Designing a nanobody against a bacterial GIY-YIG nuclease family protein

The target is a bacterial GIY-YIG nuclease family protein: MFCVYAIESVAKKRVYIGHTNSIDNRLKYHNSGYVKSTSKDMPWRLVAVERIEGKDQARWIERSLKKSRGKRLKWMDKNRV

The binder starts as this nanobody, numbered sequentially along the chain: QVQLVESGGGLAQAGGSLRLSCAASGRISSDYALAWFRQPPGKEREFVAAGSVNLRSTYYADSVKGRFTISRDNAKNTVYLQMNSLKPEDTAVYYCAAINLYGARSGADFDYWGQGTQVTVSS

Here is the predicted structure of the unmutated complex.
């Protein structure tokens, strides 16, 4: 089982979208400073999560949310933690 | 429930220093980040500094980097903000916060905020 997630920078209000099979581990990893695309905006807080059965579907949803701000904002409101 | 109380604010001259304290009434879980925010007169509240509960990781707004330092005394359950090389632009109400990194899972979980302490820097 997978999920699609949004994290938000405490410092800069920047949003990052990803997918994972373990949200707790992935959030810790983003906050460790080793993820190049997110390391400059730590700390990150989890703001939305949607459970997805398959990895391919999760990747497709992630790509869709990255391409459209309107879909991303609506999705985040619906799936807010 | 955790209560946060700031102290140490006051008047400072430009170039001077102040240390703010934030006493917590209870244990703050590692699911939180410790943070300082400020609200300058007539402006929105803005980020100043944050760190993990053990402060192994710390982060600063560009405007304060190199001048301000977040620290903690675990024995006193107190978070500090050391403010050096103060500028008039640092004048604000300063808020201590504990920010929930995992969001509310059971509805009522929130970030914790102090009441604020005034810092005024004169030229």
């Amino acid at each position: 089982m997978f999920c699609v997630y949004a994290i938000e920078s405490v410092a800069k209000k920047r949003v990052y979208i990803g997918h994972t099979n373990s949200i707790d581990n992935r959030l810790k990893y983003h906050n460790s400073g080793y993820v190049k695309s997110t390391s400059k905006d730590m700390p990150w807080r989890l703001v939305a999560v949607e459970r997805i059965e398959g990895k391919d579907q999760a990747r497709w949803i992630e790509r869709s949310l990255k391409k459209s701000r309107g879909k991303r904002l609506k999705w985040m409101d619906k799936n807010r933690v | 429930q955790v209560q946060l109380v700031e102290s140490g604010g006051g008047l400072a001259q430009a170039g001077g220093s102040l240390r703010l304290s934030c006493a917590a009434s209870g244990r703050i879980s590692s699911d939180y980040a410790l943070a300082w925010f400020r609200q300058p007169p007539g402006k929105e509240r803005e980020f100043v500094a944050a760190g993990s509960v053990n402060l192994r990781s710390t982060y600063y707004a560009d405007s304060v980097k190199g001048r301000f330092t977040i620290s903690r005394d675990n024995a006193k359950n107190t978070v500090y903000l050391q403010m050096n090389s103060l500028k008039p632009e640092d004048t604000a109400v300063y808020y201590c916060a504990a920010i929930n990194l995992y969001g509310a899972r059971s509805g009522a979980d929130f970030d914790y905020w102090g009441q604020g302490t005034q810092v005024t820097v004169s030229s």

All structures and outcomes here come from model predictions rather than experiments.

The first design combines I99P and G103V in CDR3, and it appears in the model to impair binding greatly. In the reference, the best design so far, I99 rests against target V10 and R45, while G103 grazes target L46 and V81. The mutant has no reliable pose. Proline and valine both restrict the backbone, so either may distort the loop.

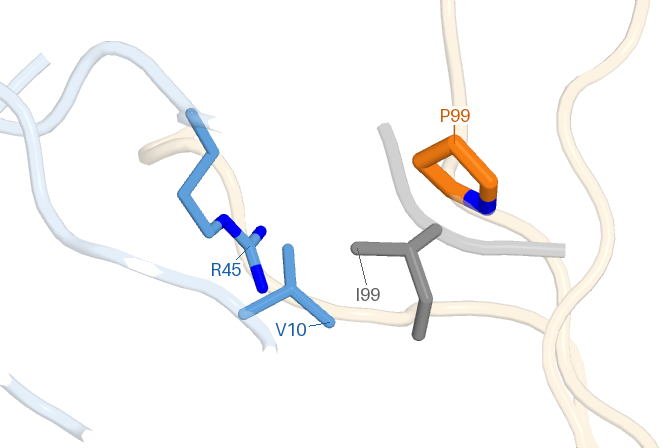
I99P overlaid on the reference pose near target V10 and R45, with the old side chain gray, the new one orange and target residues blue. These views use one predicted model apiece and draw its polar contacts as dashes; some don't hold up in repeat predictions, and the text doesn't count them.

Bearing I99G, L101G and A104V, the binder is predicted to bind much less strongly, with no convincing placement. Binder A104 only brushes target V81, but I99 and L101 both lie against target R45, and L101 forms a backbone hydrogen bond with target L46. Glycines remove that packing and may leave the loop too flexible.

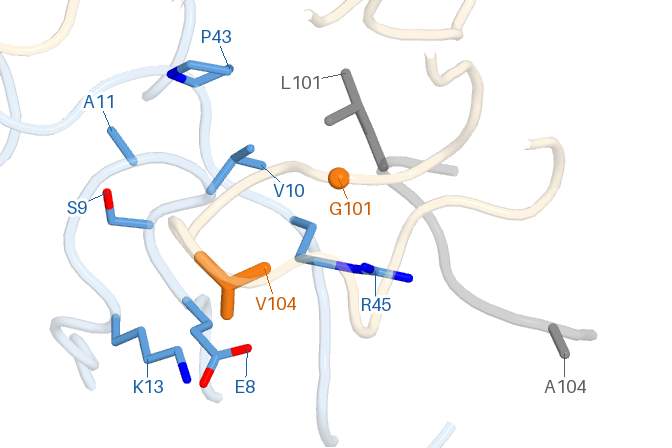
L101G and A104V overlaid on the reference pose, with target V10, A11, P43 and R45.

Calculations indicate that A33L, L55Y and Y102F strongly favor complex formation, and this design becomes the reference. In CDR1, leucine packs on target P43, which alanine hardly reached. Binder F47 also gains contact with P43, while A50 loses it. F102 keeps the tyrosine's contact with target L27 and adds D24, whereas position 55 makes no lasting contact before or after. Better nonpolar packing is a plausible cause, though no single mutation can be credited.

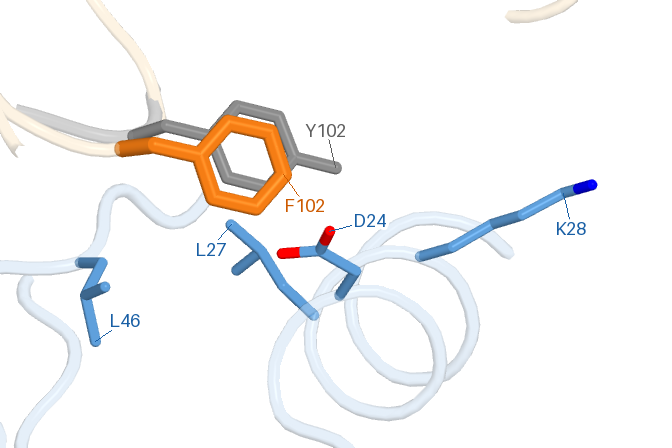
Y102F beside target D24, L27, K28 and L46.

The next design pairs L101F with R105N, which appears to weaken modeled binding severely, leaving no dependable pose. Asparagine cannot reproduce the salt bridge from binder R105 to target D24, and a rigid ring may fit poorly where leucine meets target R45.

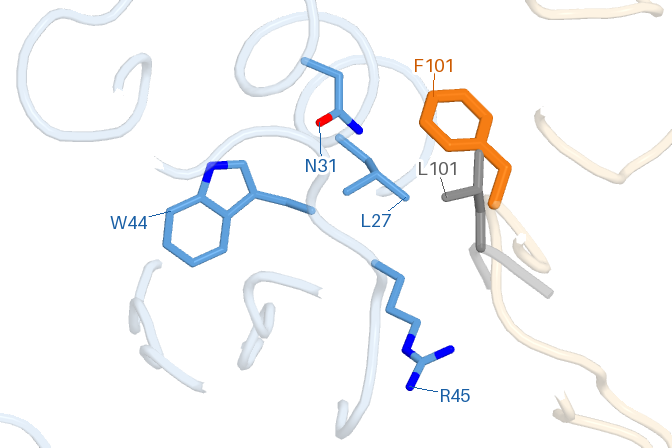
L101F among target L27, N31, W44 and R45.

With Y59S and R105K, predicted binding is about unchanged, and the reference stays. In CDR2, Y59 packs on target M42 and P43 and hydrogen bonds to the backbone of target N31. Serine keeps the M42 contact and bonds instead to the backbone of target K40 and M42. Lysine gives up the D24 salt bridge, and binder I99 leaves target R45. However, the pose shifts: binder S30 and D31 form a hydrogen bond and a salt bridge, respectively, with target K28, and binder L33 meets target N31. These gains may offset the losses.

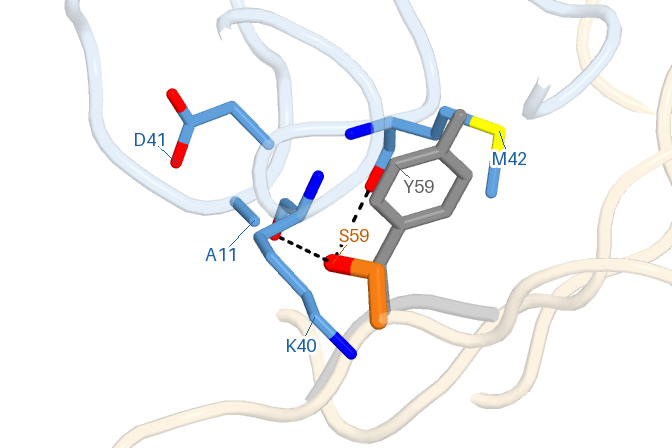
Y59S near target K40, D41 and M42, with the old binder overlaid on the new pose.

By calculation, L33E and R105F heavily disfavor the complex, and no clear pose emerges. Glutamate would bring a charge against the nonpolar ring of target P43, while phenylalanine offers none to pair with target D24. Either mismatch could be responsible.

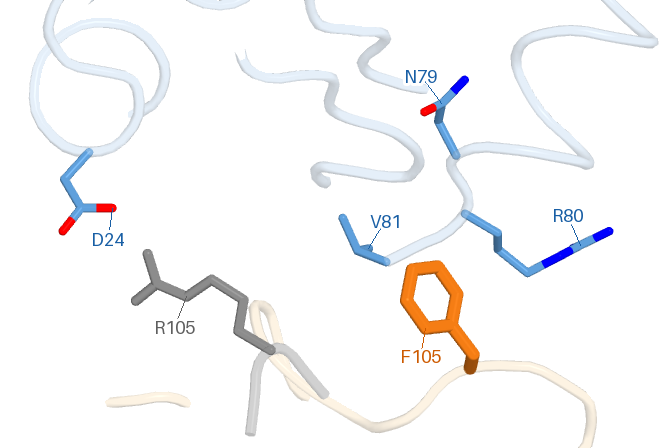
R105F overlaid on the reference pose near target D24, R80 and V81.

Modeling S57E with L101P suggests a large loss of binding, without a trustworthy pose. Binder S57 only skims target N31, so the likelier cause is proline, which lacks the amide hydrogen and backbone freedom that may help position 101 align with target L46.

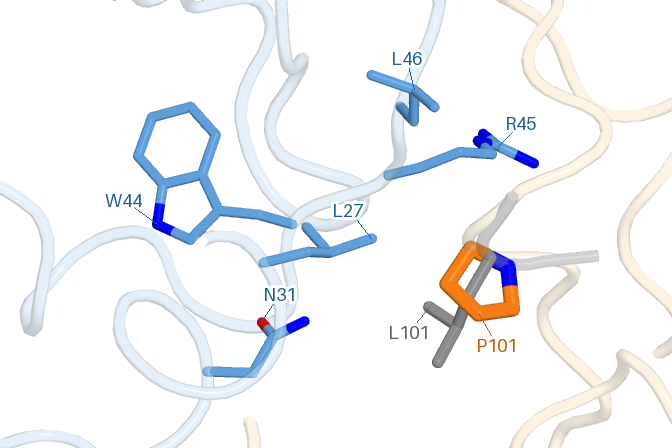
L101P beside target W44, R45 and L46.

Carrying L33I and Y59F, the binder is expected to bind less strongly. Isoleucine still meets target P43, and phenylalanine still covers target M42 and P43, but the hydrogen bond to target N31 disappears with the hydroxyl. That loss may explain the decline, although the different branching of isoleucine could also matter.

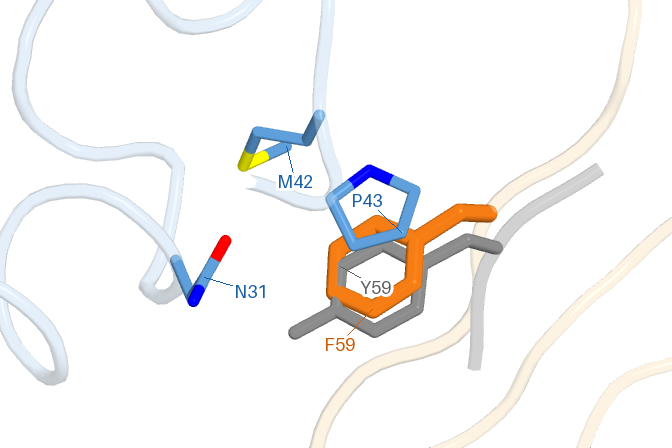
Y59F with target N31, M42 and P43.

Calculations show L33P, Y59M and F102M strongly disfavoring the complex, whose geometry becomes uncertain. Proline may disturb the backbone that presents residue 33 to target P43. The methionines replace the rings lying on target M42 and L27, and M59 has no hydroxyl for target N31.

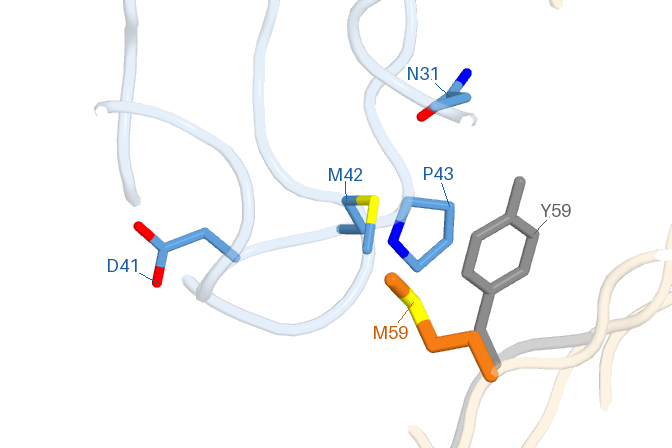
Y59M overlaid on the reference pose near target N31, M42 and P43.

Modeled next are Y32I and S57K, which appear to enhance binding and are carried into a new reference. Binder position 32 has no persistent target contact either way. Where serine scarcely reached target N31, the long lysine side chain lies against target S32 and M42, and binder Y55 now settles on target K28 and N31. This broader CDR2 contact probably helps, though I32 could contribute indirectly.

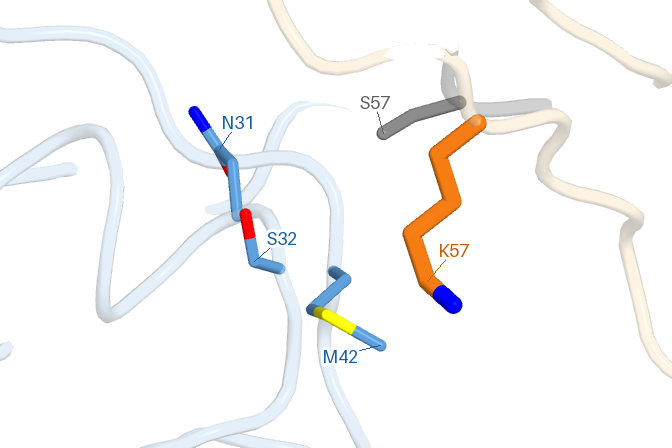
S57K beside target N31, S32 and M42.

With Y59R, I99P and L101V, the binder is predicted to bind far more weakly and finds no reliable pose. Arginine replaces the ring on target M42 and P43, while both CDR3 residues that pack on target R45 become more constrained. Their separate effects cannot be resolved.

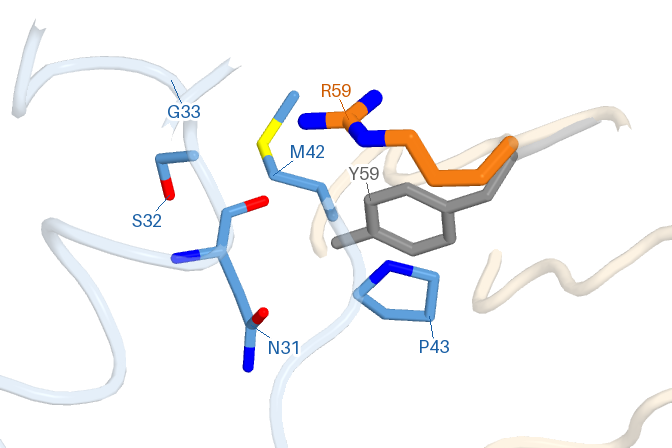
Y59R overlaid on the reference pose near target N31, S32, M42 and P43.

Calculations indicate that Y55M, G103A and D111N disfavor complex formation. Methionine loses the tyrosine's hold on target K28 and N31, and neutral N111 loses the salt bridge to target R45. Binder K57 also leaves target M42, and I99 leaves R45. Binder A103 and A104 gain backbone hydrogen bonds to target L46, and A104 packs on target L46 and V47, but apparently this does not compensate.

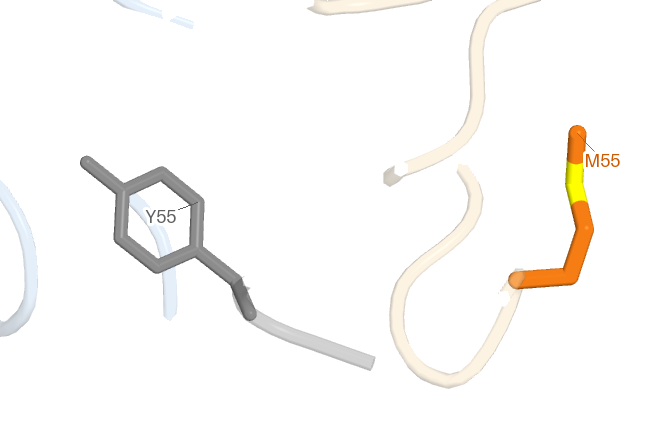
Y55M with the old binder overlaid on the new pose and no target residue near enough to draw.

Introducing N100P and D109S appears to strengthen modeled binding, and this design becomes the reference. Proline gives up the backbone hydrogen bond from binder N100 to target R45, but serine bonds to the backbone of target V81, where aspartate had no steady partner. Binder Y55, I99 and F102 also gain contacts with target L27, V10 and L46, respectively. Proline may stiffen CDR3 in a useful shape, though its contribution is not isolated.

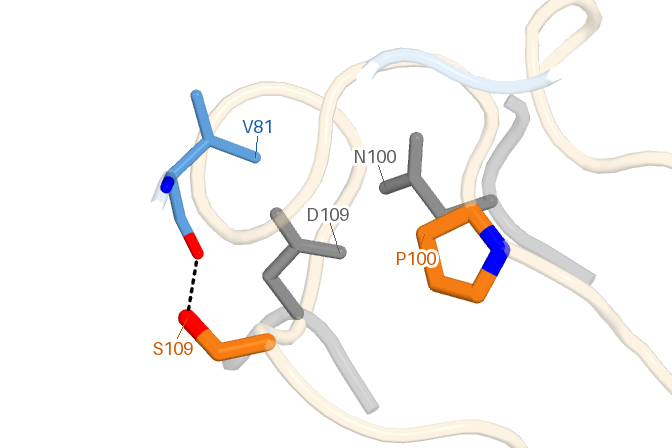
N100P and D109S, shown with target V81.

Bearing Y55F, Y59F and F102Y, the binder is expected to bind much less strongly. Y102 keeps the same target partners, D24, L27 and L46. However, F55 loses target L27, K28 and N31, F59 loses target N31, and binder K57 slips off target M42. The CDR2 hydroxyls may therefore help position that loop.

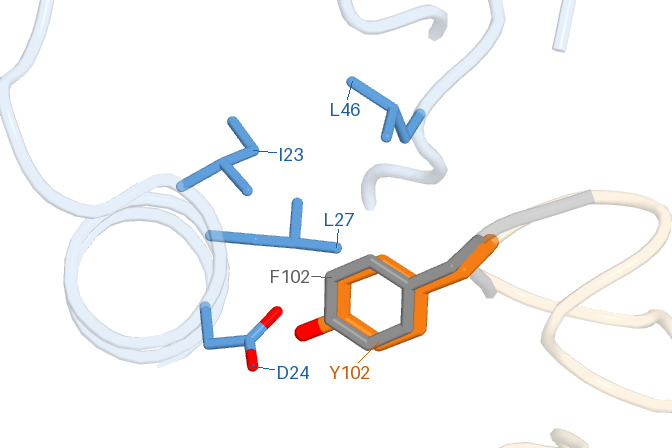
F102Y among target I23, D24, L27 and L46.

The calculations find that Y55I and F102M disfavor the complex. Isoleucine retains target K28 and N31 but misses L27, while methionine keeps the phenylalanine's partners and adds target I23. Flat rings may fit this helix better, although the contacts alone do not settle the cause.

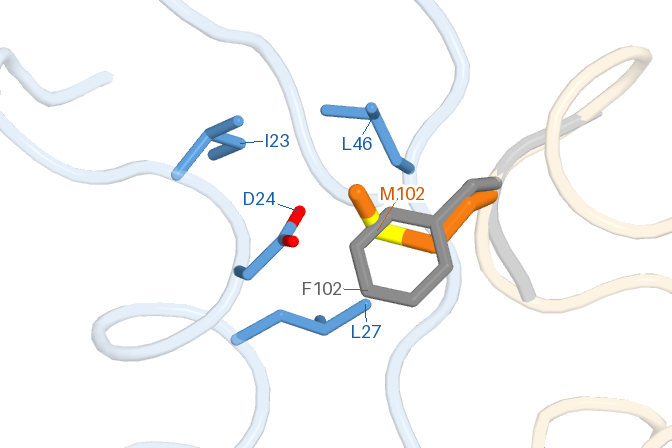
F102M among target I23, D24, L27 and L46.

Combining L101W and R105H appears to impair modeled binding greatly. Tryptophan preserves the backbone bond to target L46 but packs on target N31 instead of R45, and histidine loses the salt bridge to target D24. Binder F47, Y55 and K57 lose target P43, L27 and M42, respectively, suggesting that the disturbance spreads across the interface.

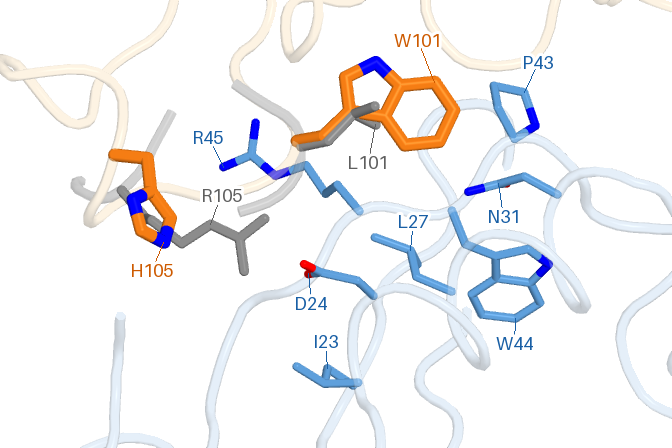
L101W and R105H near target D24, L27, N31 and R45.

The best design overall carries Y32I, A33L, L55Y, S57K, N100P, Y102F and D109S. It has a confidently modeled interface and is predicted to bind far better than the starting nanobody: QVQLVESGGGLAQAGGSLRLSCAASGRISSDILLAWFRQPPGKEREFVAAGSVNYRKTYYADSVKGRFTISRDNAKNTVYLQMNSLKPEDTAVYYCAAIPLFGARSGASFDYWGQGTQVTVSS

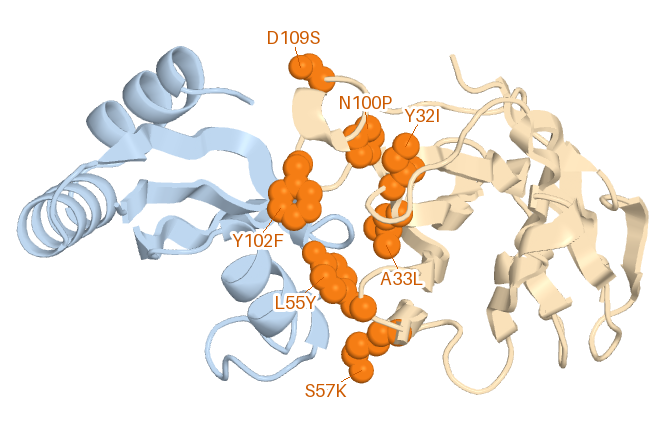
The whole final complex, with the target pale blue, the binder pale orange and side chains that differ from the start as orange spheres.

For this target, the predictions favor nonpolar side chains against its V10, A11 and P43, supplied by binder L33, F37 and F47. In CDR2 they favor tyrosine at 55 against target L27, K28 and N31, a long lysine at 57 reaching target S32 and M42, and tyrosine at 59, which combines packing with a hydrogen bond to the target backbone. Serine at 59 is tolerated in a shifted pose, alongside R105K.

In CDR3, they favor I99 and L101 against target R45, backbone pairing with target L46, and phenylalanine at 102 against target L27. Around this core, binder R105 and D111 supply charges complementary to target D24 and R45, while S109, introduced together with P100, bonds to target V81.

The predictions argue against replacing I99, L101 or Y55, placing a charge or proline at 33, removing the hydroxyl at 59, or losing the positive charge at 105. Since every design changes several residues at once, these preferences are inferences from combinations.